Scientist: The target is a CdiI immunity protein domain-containing protein from Agrobacterium.

Target sequence: MSNTTIIERIKTTWYDFSVGELALTAFIDNYHRDVDAPEGLPYPLIVEAREIAHELQALVWAIKEDCVVDTLPAFRSLTAWIAKVQALRN

Starting binder sequence: MSAEEIAREVKKILEELREAGIDRARVDAALAIVEYVEKAYKSGKMSVEEALEKIEKIIEFLLKIARNSKSFSERLEELLKAVREAKRRQ

Predicted structure:
Amino acid sequence: MSNTTIIERIKTTWYDFSVGELALTAFIDNYHRDVDAPEGLPYPLIVEAREIAHELQALVWAIKEDCVVDTLPAFRSLTAWIAKVQALRN
Amino acid sequence: MSAEEIAREVKKILEELREAGIDRARVDAALAIVEYVEKAYKSGKMSVEEALEKIEKIIEFLLKIARNSKSFSERLEELLKAVREAKRRQ
């Protein structure tokens, strides 16, 4: 699977989550799968994506526990990561 | 209204919805997306047509989650009209 296809799938699922078409847990599962693909991204970007996914998973747990959490830093990290990955393909 | 003016107003509404606690995770994701779209549009990496389309979908989603608030709904409906008019001018 090409890096272009992986990147577009990540962007699509992220957008679908943000407009209510996809659950956050489903997005996280898809994100893990895509960034671990064998012909995937440079290793530092894979490590960064795993850290972001772990942060998002912790937020899902906190929300389930009715904890007051700030999800914005994690989502800003994700959009910054997407911009980095997009720049590699252009 | 320009795409930049529309995005600015959408961000203001998103920050207000965030403070109100309505669907906090999706509001935070939408805020991160609008920031990404703004940056990409201003740097020439995203067309105005693509930017307006993404902003339109976010406004449509926000109308669903804010439907019990007359003030948010009226502001969002005005912005939706503005984005649709801006799209027709493209």

Every structure and every shift in binding we discuss is computed rather than measured.

Does D28T in the binder improve predicted binding, or is it a liability?

Colleague: It's a serious liability. D28, on the binder's second helix, hydrogen bonds to target T71 and to the backbone of T71 and L72, while resting against both residues and F75. With threonine, the binder has no reliable modelled placement. I infer that the shorter, branched side chain cannot reproduce those bonds, which seem worth having even with the target's negatively charged D70 nearby.

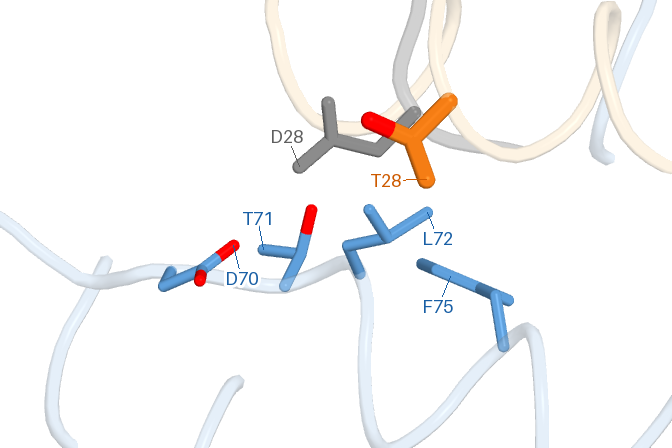
Binder change D28T beside target D70, T71, L72 and F75, with the old side chain gray, the new one orange and target residues blue. Here and below, any dashes link polar atoms that lie close in one sampled model; only those that persist from model to model count as bonds in the text.

Scientist: With A25K and V37I together, is the binder predicted to become less sticky toward the target?

Colleague: Yes, less sticky. Both sit on the second helix. A25 only grazes target F17, I63, T71 and F75, and V37 has no consistent contact. A long, charged lysine may suit that mostly nonpolar patch poorly, but the variant's position is uncertain and I can't separate the two changes.

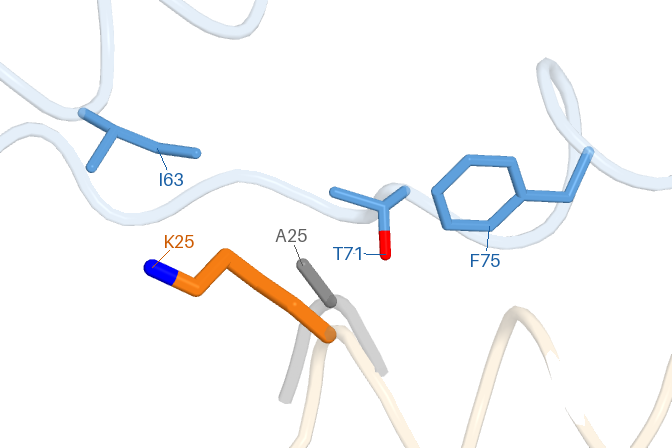
Binder change A25K near target I63, T71 and F75.

Scientist: Would a variant with R26K and D28E bind more weakly than the running best, or more strongly?

Colleague: Much more weakly, the prediction says. Binder R26, also on the second helix, hydrogen bonds to the backbone of target F17 and L22 and lies against F17 and G20. Both changes preserve charge, yet no convincing complex emerges. Lysine lacks arginine's forked head, and glutamate reaches farther than aspartate, so either could spoil the hydrogen bond geometry.

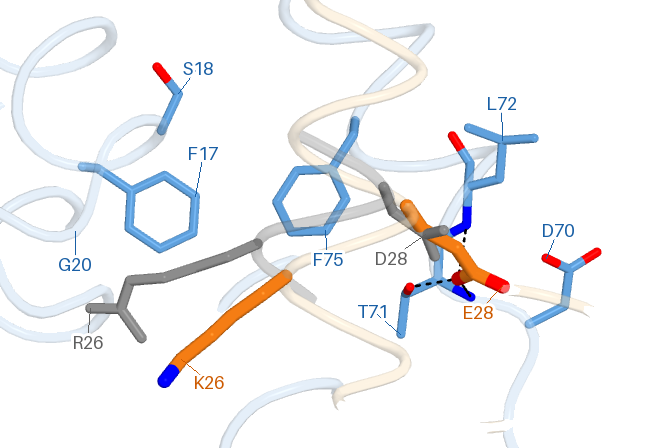
Binder changes R26K and D28E with target F17, S18, G20, D70, T71, L72 and F75.

Scientist: Quick sanity check on D28N with K57L: gain, loss, or wash?

Colleague: A large predicted loss, with no dependable pose to inspect. Asparagine is close to aspartate in shape, but replaces an oxygen that accepts hydrogen bonds with a group that donates them. That could upset the pairing with the target backbone at T71 and L72. However, binder K57 on the third helix lies against target Y15, and its replacement may contribute too.

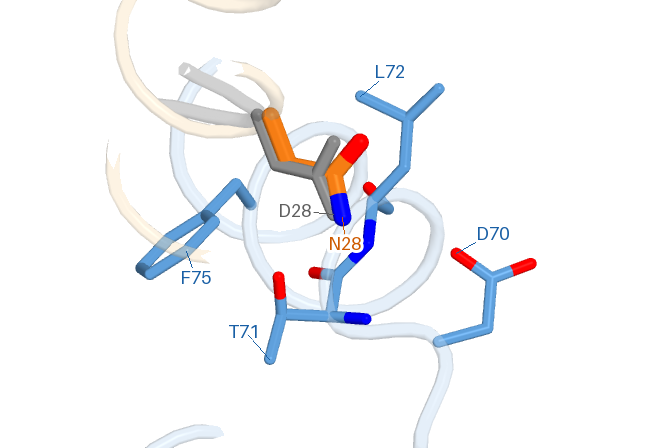
Binder change D28N, laid onto the earlier design's pose, beside target D70, T71, L72 and F75.

Scientist: If the binder carried R24Q, would its binding get stronger?

Colleague: No, predicted binding stays about the same. R24, on the second helix, only skims target V69 and T71, and glutamine skims those and D70. This position appears too peripheral for its charge to matter much. We keep the starting design.

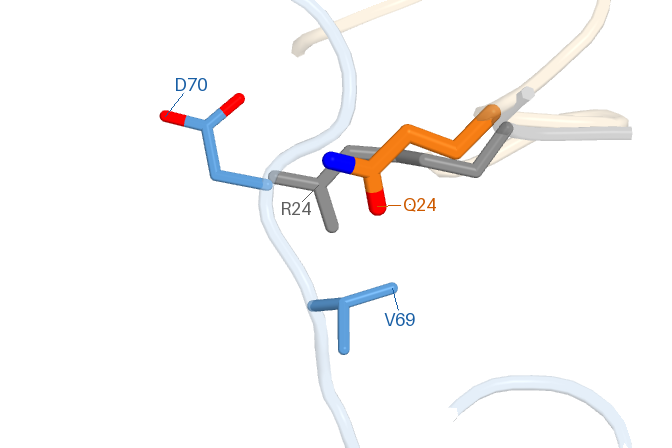
Binder change R24Q near target V69 and D70.

Scientist: Say we put Y36F and F61R into the binder. Gain, loss, or no real change?

Colleague: A predicted loss. Y36, on the second helix, lies against target T79, I82 and A83, and phenylalanine loses A83. On the third helix, F61 covers target V19 and G20, whereas arginine keeps V19 and hydrogen bonds to its backbone but leaves G20. Binder R26 also loses its bonds to the target backbone. The new bond apparently doesn't make up for all that, though neither change is tested alone.

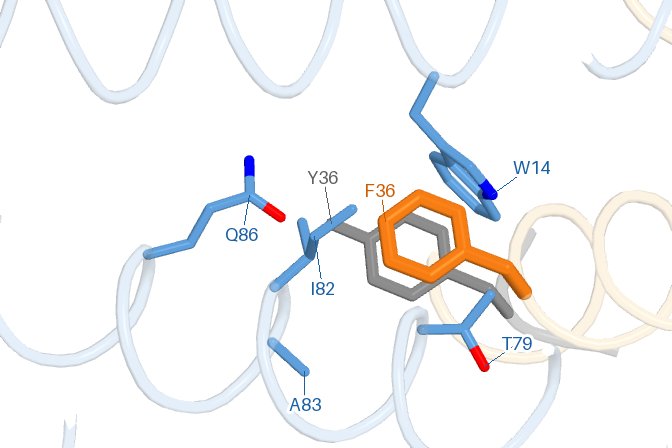
Binder change Y36F with target W14, T79, I82, A83 and Q86.

Scientist: Is R26I an improvement or a liability?

Colleague: A major liability in the prediction, which no longer settles on a binding position. Isoleucine has no polar group to replace arginine's hydrogen bonds to the backbone of target F17 and L22. In this design, a nonpolar side chain there seems insufficient.

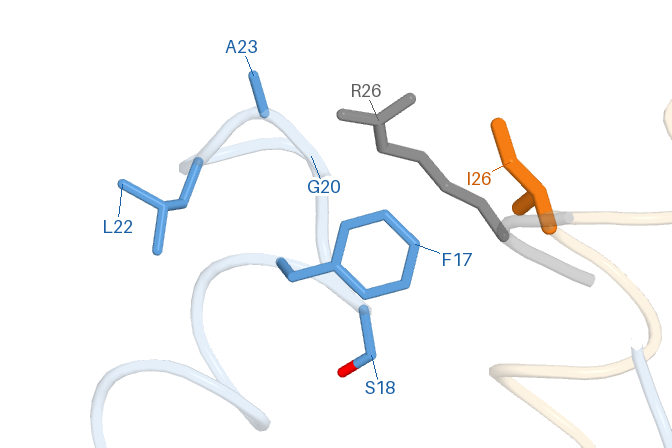
Binder change R26I, laid onto the earlier design's pose, with target F17, S18, G20, L22 and A23.

Scientist: Does combining A25V and E35Q make the binder less sticky?

Colleague: Yes, it is expected to be less sticky. Valine makes proper contact with target F75, which alanine only grazes. But E35, on the binder's second helix, forms a salt bridge with target R76, and glutamine reduces that to a hydrogen bond. The lost charge pairing is a plausible cause, although valine could share the blame.

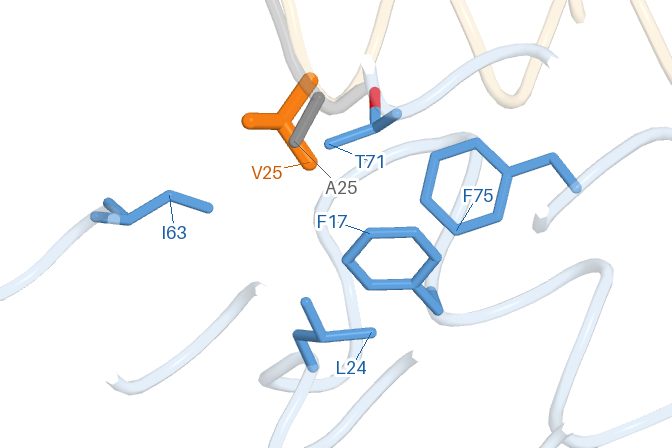
Binder change A25V among target F17, L24, I63, T71 and F75.

Scientist: Would A25T with K39E bind more weakly than the running best, or more strongly?

Colleague: More strongly, by the prediction, so this becomes the running best. Threonine rests against target F75 as valine does, this time with binder E35 retained. Position 39, on the second helix, has no lasting target contact as either lysine or glutamate. Filling the space beside F75 may help, but the charge reversal could also act indirectly.

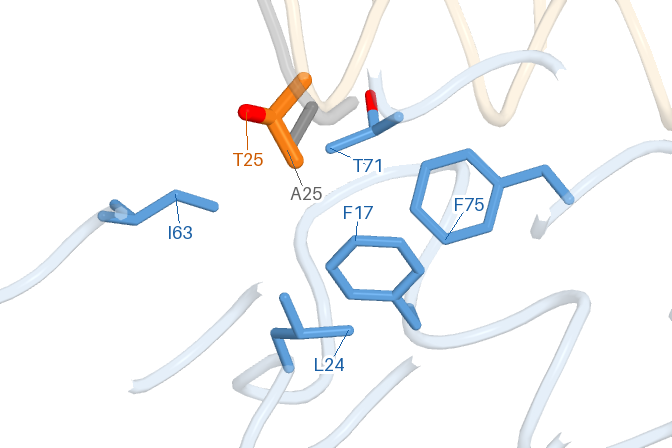
Binder change A25T among target F17, L24, I63, T71 and F75.

Scientist: A quick check on K54L plus F61S: gain, loss, or wash?

Colleague: A predicted gain, and both carry forward. On the third helix, leucine lies against target Y15 as lysine does, perhaps giving the ring a better nonpolar partner. Serine at binder position 61 keeps contact with target V19 but gives up G20. So a large aromatic isn't required there, although the contacts don't reveal which change helps.

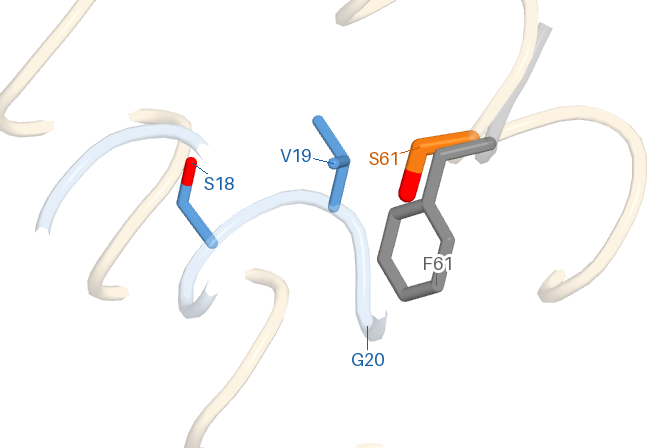
Binder change F61S beside target S18, V19 and G20.

Scientist: If the binder carried D28M and K45M, would binding get stronger?

Colleague: No, it is predicted to weaken sharply. M28 fits against target D70, T71, L72 and F75 but makes none of aspartate's hydrogen bonds, and binder R18 on the first helix comes away from target L72. In a binder loop, M45 settles against target Q86 and A87, where lysine only brushes A87. Given the earlier steps, I suspect nonpolar contact cannot replace the bonds at position 28.

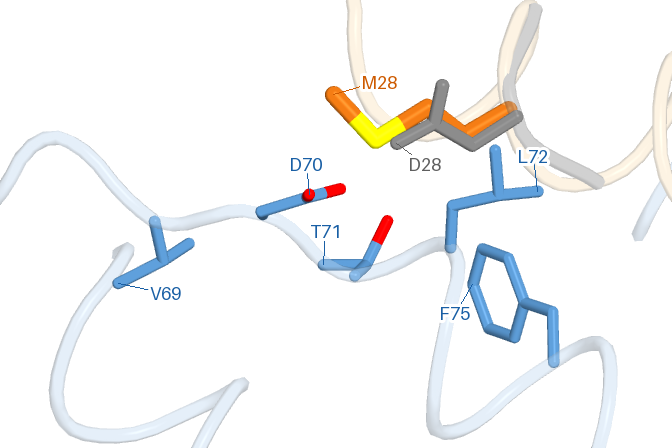
Binder change D28M with target V69, D70, T71, L72 and F75.

Scientist: Say we introduce T25F and D28W. Gain, loss, or no real change?

Colleague: A large predicted loss, and the binder's placement becomes uncertain. T25 and D28 both touch target F75 from neighboring turns of the helix. Two bulky rings may overcrowd that spot, and tryptophan also removes the carboxylate that bonds to target T71 and L72.

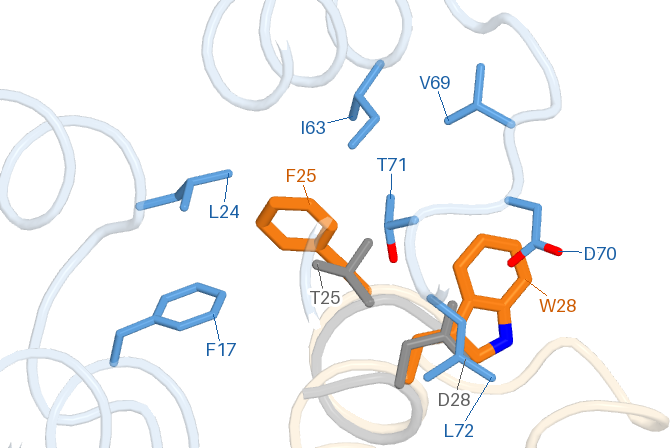
Binder changes T25F and D28W with target F17, L24, I63, V69, D70, T71 and L72.

Scientist: Do K45N and K57R together improve binding, or are they a liability?

Colleague: They improve predicted binding, and both join the running best. Asparagine trades lysine's glancing contact with target A87 for a hydrogen bond to target N90. Binder K57 by now only brushes target V19, while arginine lies against it and forms salt bridges with target D16 and E21. Its broad, charged head plausibly suits that acidic pair, but either change could supply the gain.

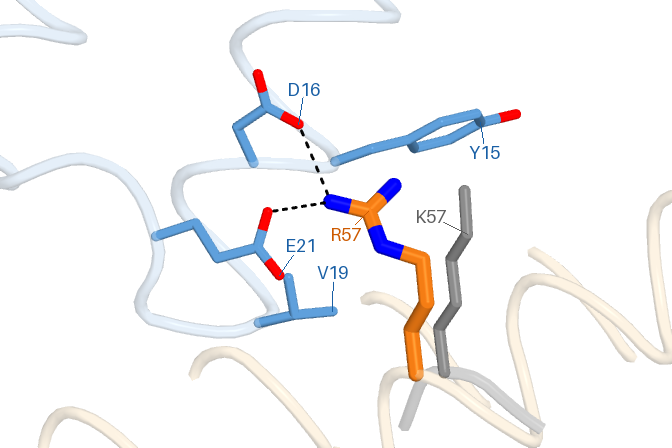
Binder change R57 in place of K57, beside target Y15, D16, V19 and E21.

Scientist: With I33T, does the binder become less sticky?

Colleague: No, it is predicted to become stickier, and we keep it. I33, on the second helix, presses against target W14, Y15 and S18. Threonine retains Y15 and hydrogen bonds to W14 and S18. Nearby, binder A29 gains contact with target W14 as binder Y36 loses it, and binder A32 meets target R76. This change is made alone, so the gain is its own. I infer that the hydroxyl satisfies polar groups that isoleucine merely covers.

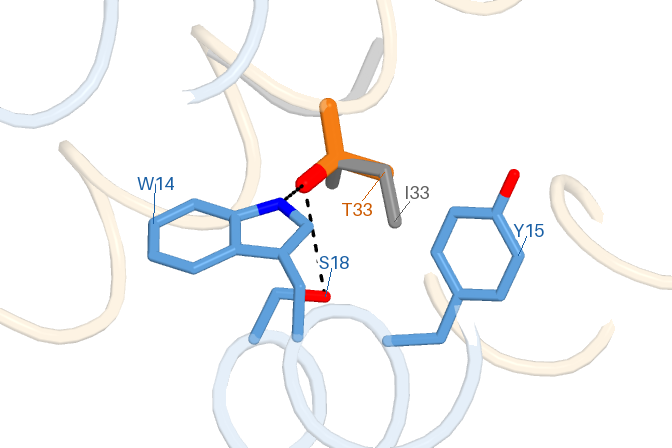
Binder change I33T beside target W14, Y15 and S18.

Scientist: Would A29V bind more weakly than the running best, or more strongly?

Colleague: Probably neither; the predictions are roughly equal. On the second helix, alanine and valine both nestle against target W14, F17, S18 and F75. Binder T33 adds packing against target S18, while binder D28 loses packing against target T71. The extra bulk seems tolerated without adding anything, so A29 stays.

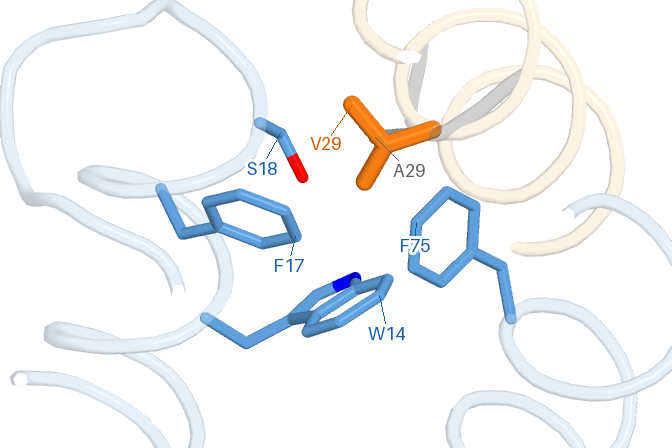
Binder change A29V among target W14, F17, S18 and F75.

Scientist: And A32I with I58V: gain, loss, or wash?

Colleague: A predicted loss. A32, on the second helix, touches target F75 and R76, and isoleucine adds L72 and T79. But binder D28 loses its packing on target T71 and its bond to the L72 backbone, and binder L31 loses L72 too. Position 58, on the third helix, only grazes target V19 either way. The larger residue at 32 may wedge its neighbors away, though I can't exclude an effect of I58V.

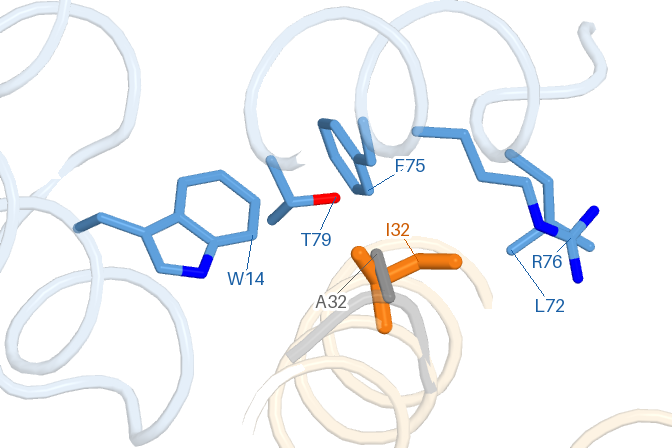
Binder change A32I with target W14, L72, F75, R76 and T79.

Scientist: If the binder carried R26I and T33I, would binding get stronger?

Colleague: No, it is expected to weaken. I33 still touches target W14, Y15 and S18 but loses threonine's hydrogen bonds, reversing the earlier gain. Binder R26 now only rests on target G20, and isoleucine makes faint contact with F17, S18 and G20. The drop is smaller than for R26I before, perhaps because arginine no longer makes its backbone bonds. Its share of this loss is unclear.

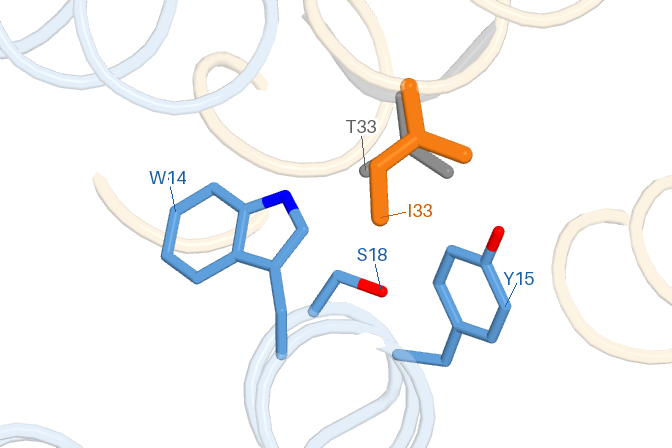
Binder change T33I beside target W14, Y15 and S18.

Scientist: Say we put T25I into the binder. Gain, loss, or no real change?

Colleague: No real change is predicted, so T25 stays. Isoleucine keeps the contact with target F75 and also reaches target I63. That suggests threonine's hydroxyl isn't essential here, and that a little more nonpolar surface adds little.

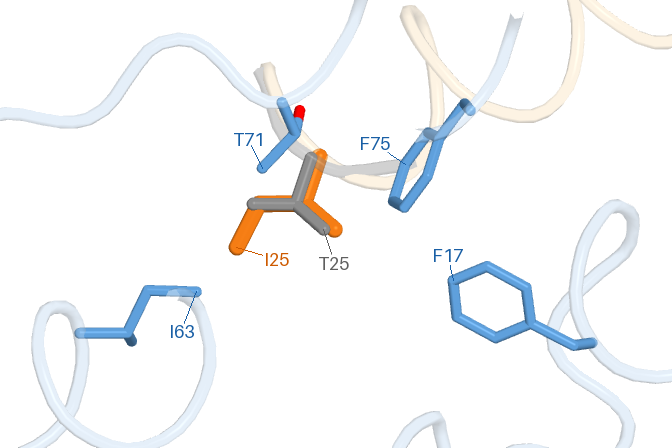
Binder change T25I among target F17, I63, T71 and F75.

Scientist: Which design comes out best overall?

Colleague: The one carrying A25T, I33T, K39E, K45N, K54L, K57R and F61S. It is predicted to bind far better than the start, with a confidently modelled interface.

Final binder sequence: MSAEEIAREVKKILEELREAGIDRTRVDAALATVEYVEEAYKSGNMSVEEALELIERIIESLLKIARNSKSFSERLEELLKAVREAKRRQ

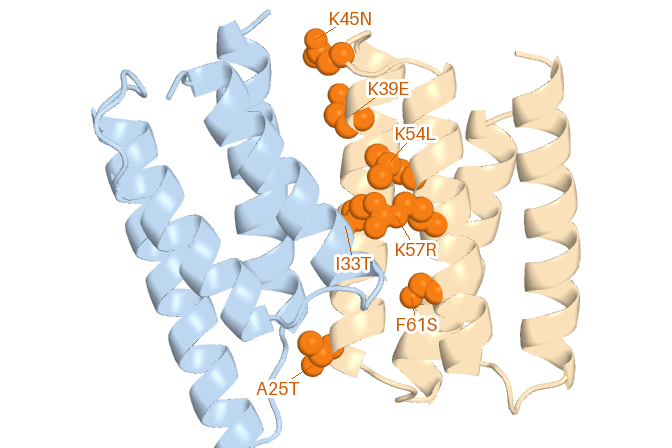
The whole final complex, with the target pale blue, the binder pale orange and side chains that differ from the start as orange spheres.

Scientist: So what does this target want from a binder?

Colleague: The predictions favor a second helix that places aspartate at 28, hydrogen bonding to target T71 and the L72 backbone, and threonine at 33, bonding to target W14 and S18. Around target F75, they favor modest side chains: threonine or isoleucine at binder position 25, alanine or valine at 29, and probably alanine at 32. Binder L31 and Y36 supply nonpolar contact with target L72 and I82, respectively, and arginine remains the preferred residue at binder position 26.

The favored design also pairs charges, with binder R18 against target D70, binder E35 against target R76, and binder R57 against target D16 and E21. Binder L54 covers target Y15, while binder S61 and N45 hydrogen bond to the target's V19 backbone and N90. Those last positions, and 57, change only in pairs, so their individual worth is less certain.

Above all, the predictions argue against replacing binder D28, since every variant without it fares far worse, even those with close chemical relatives. They also caution against neutralizing binder E35, crowding the surface around target F75, and trading well-placed hydrogen bonds for nonpolar bulk.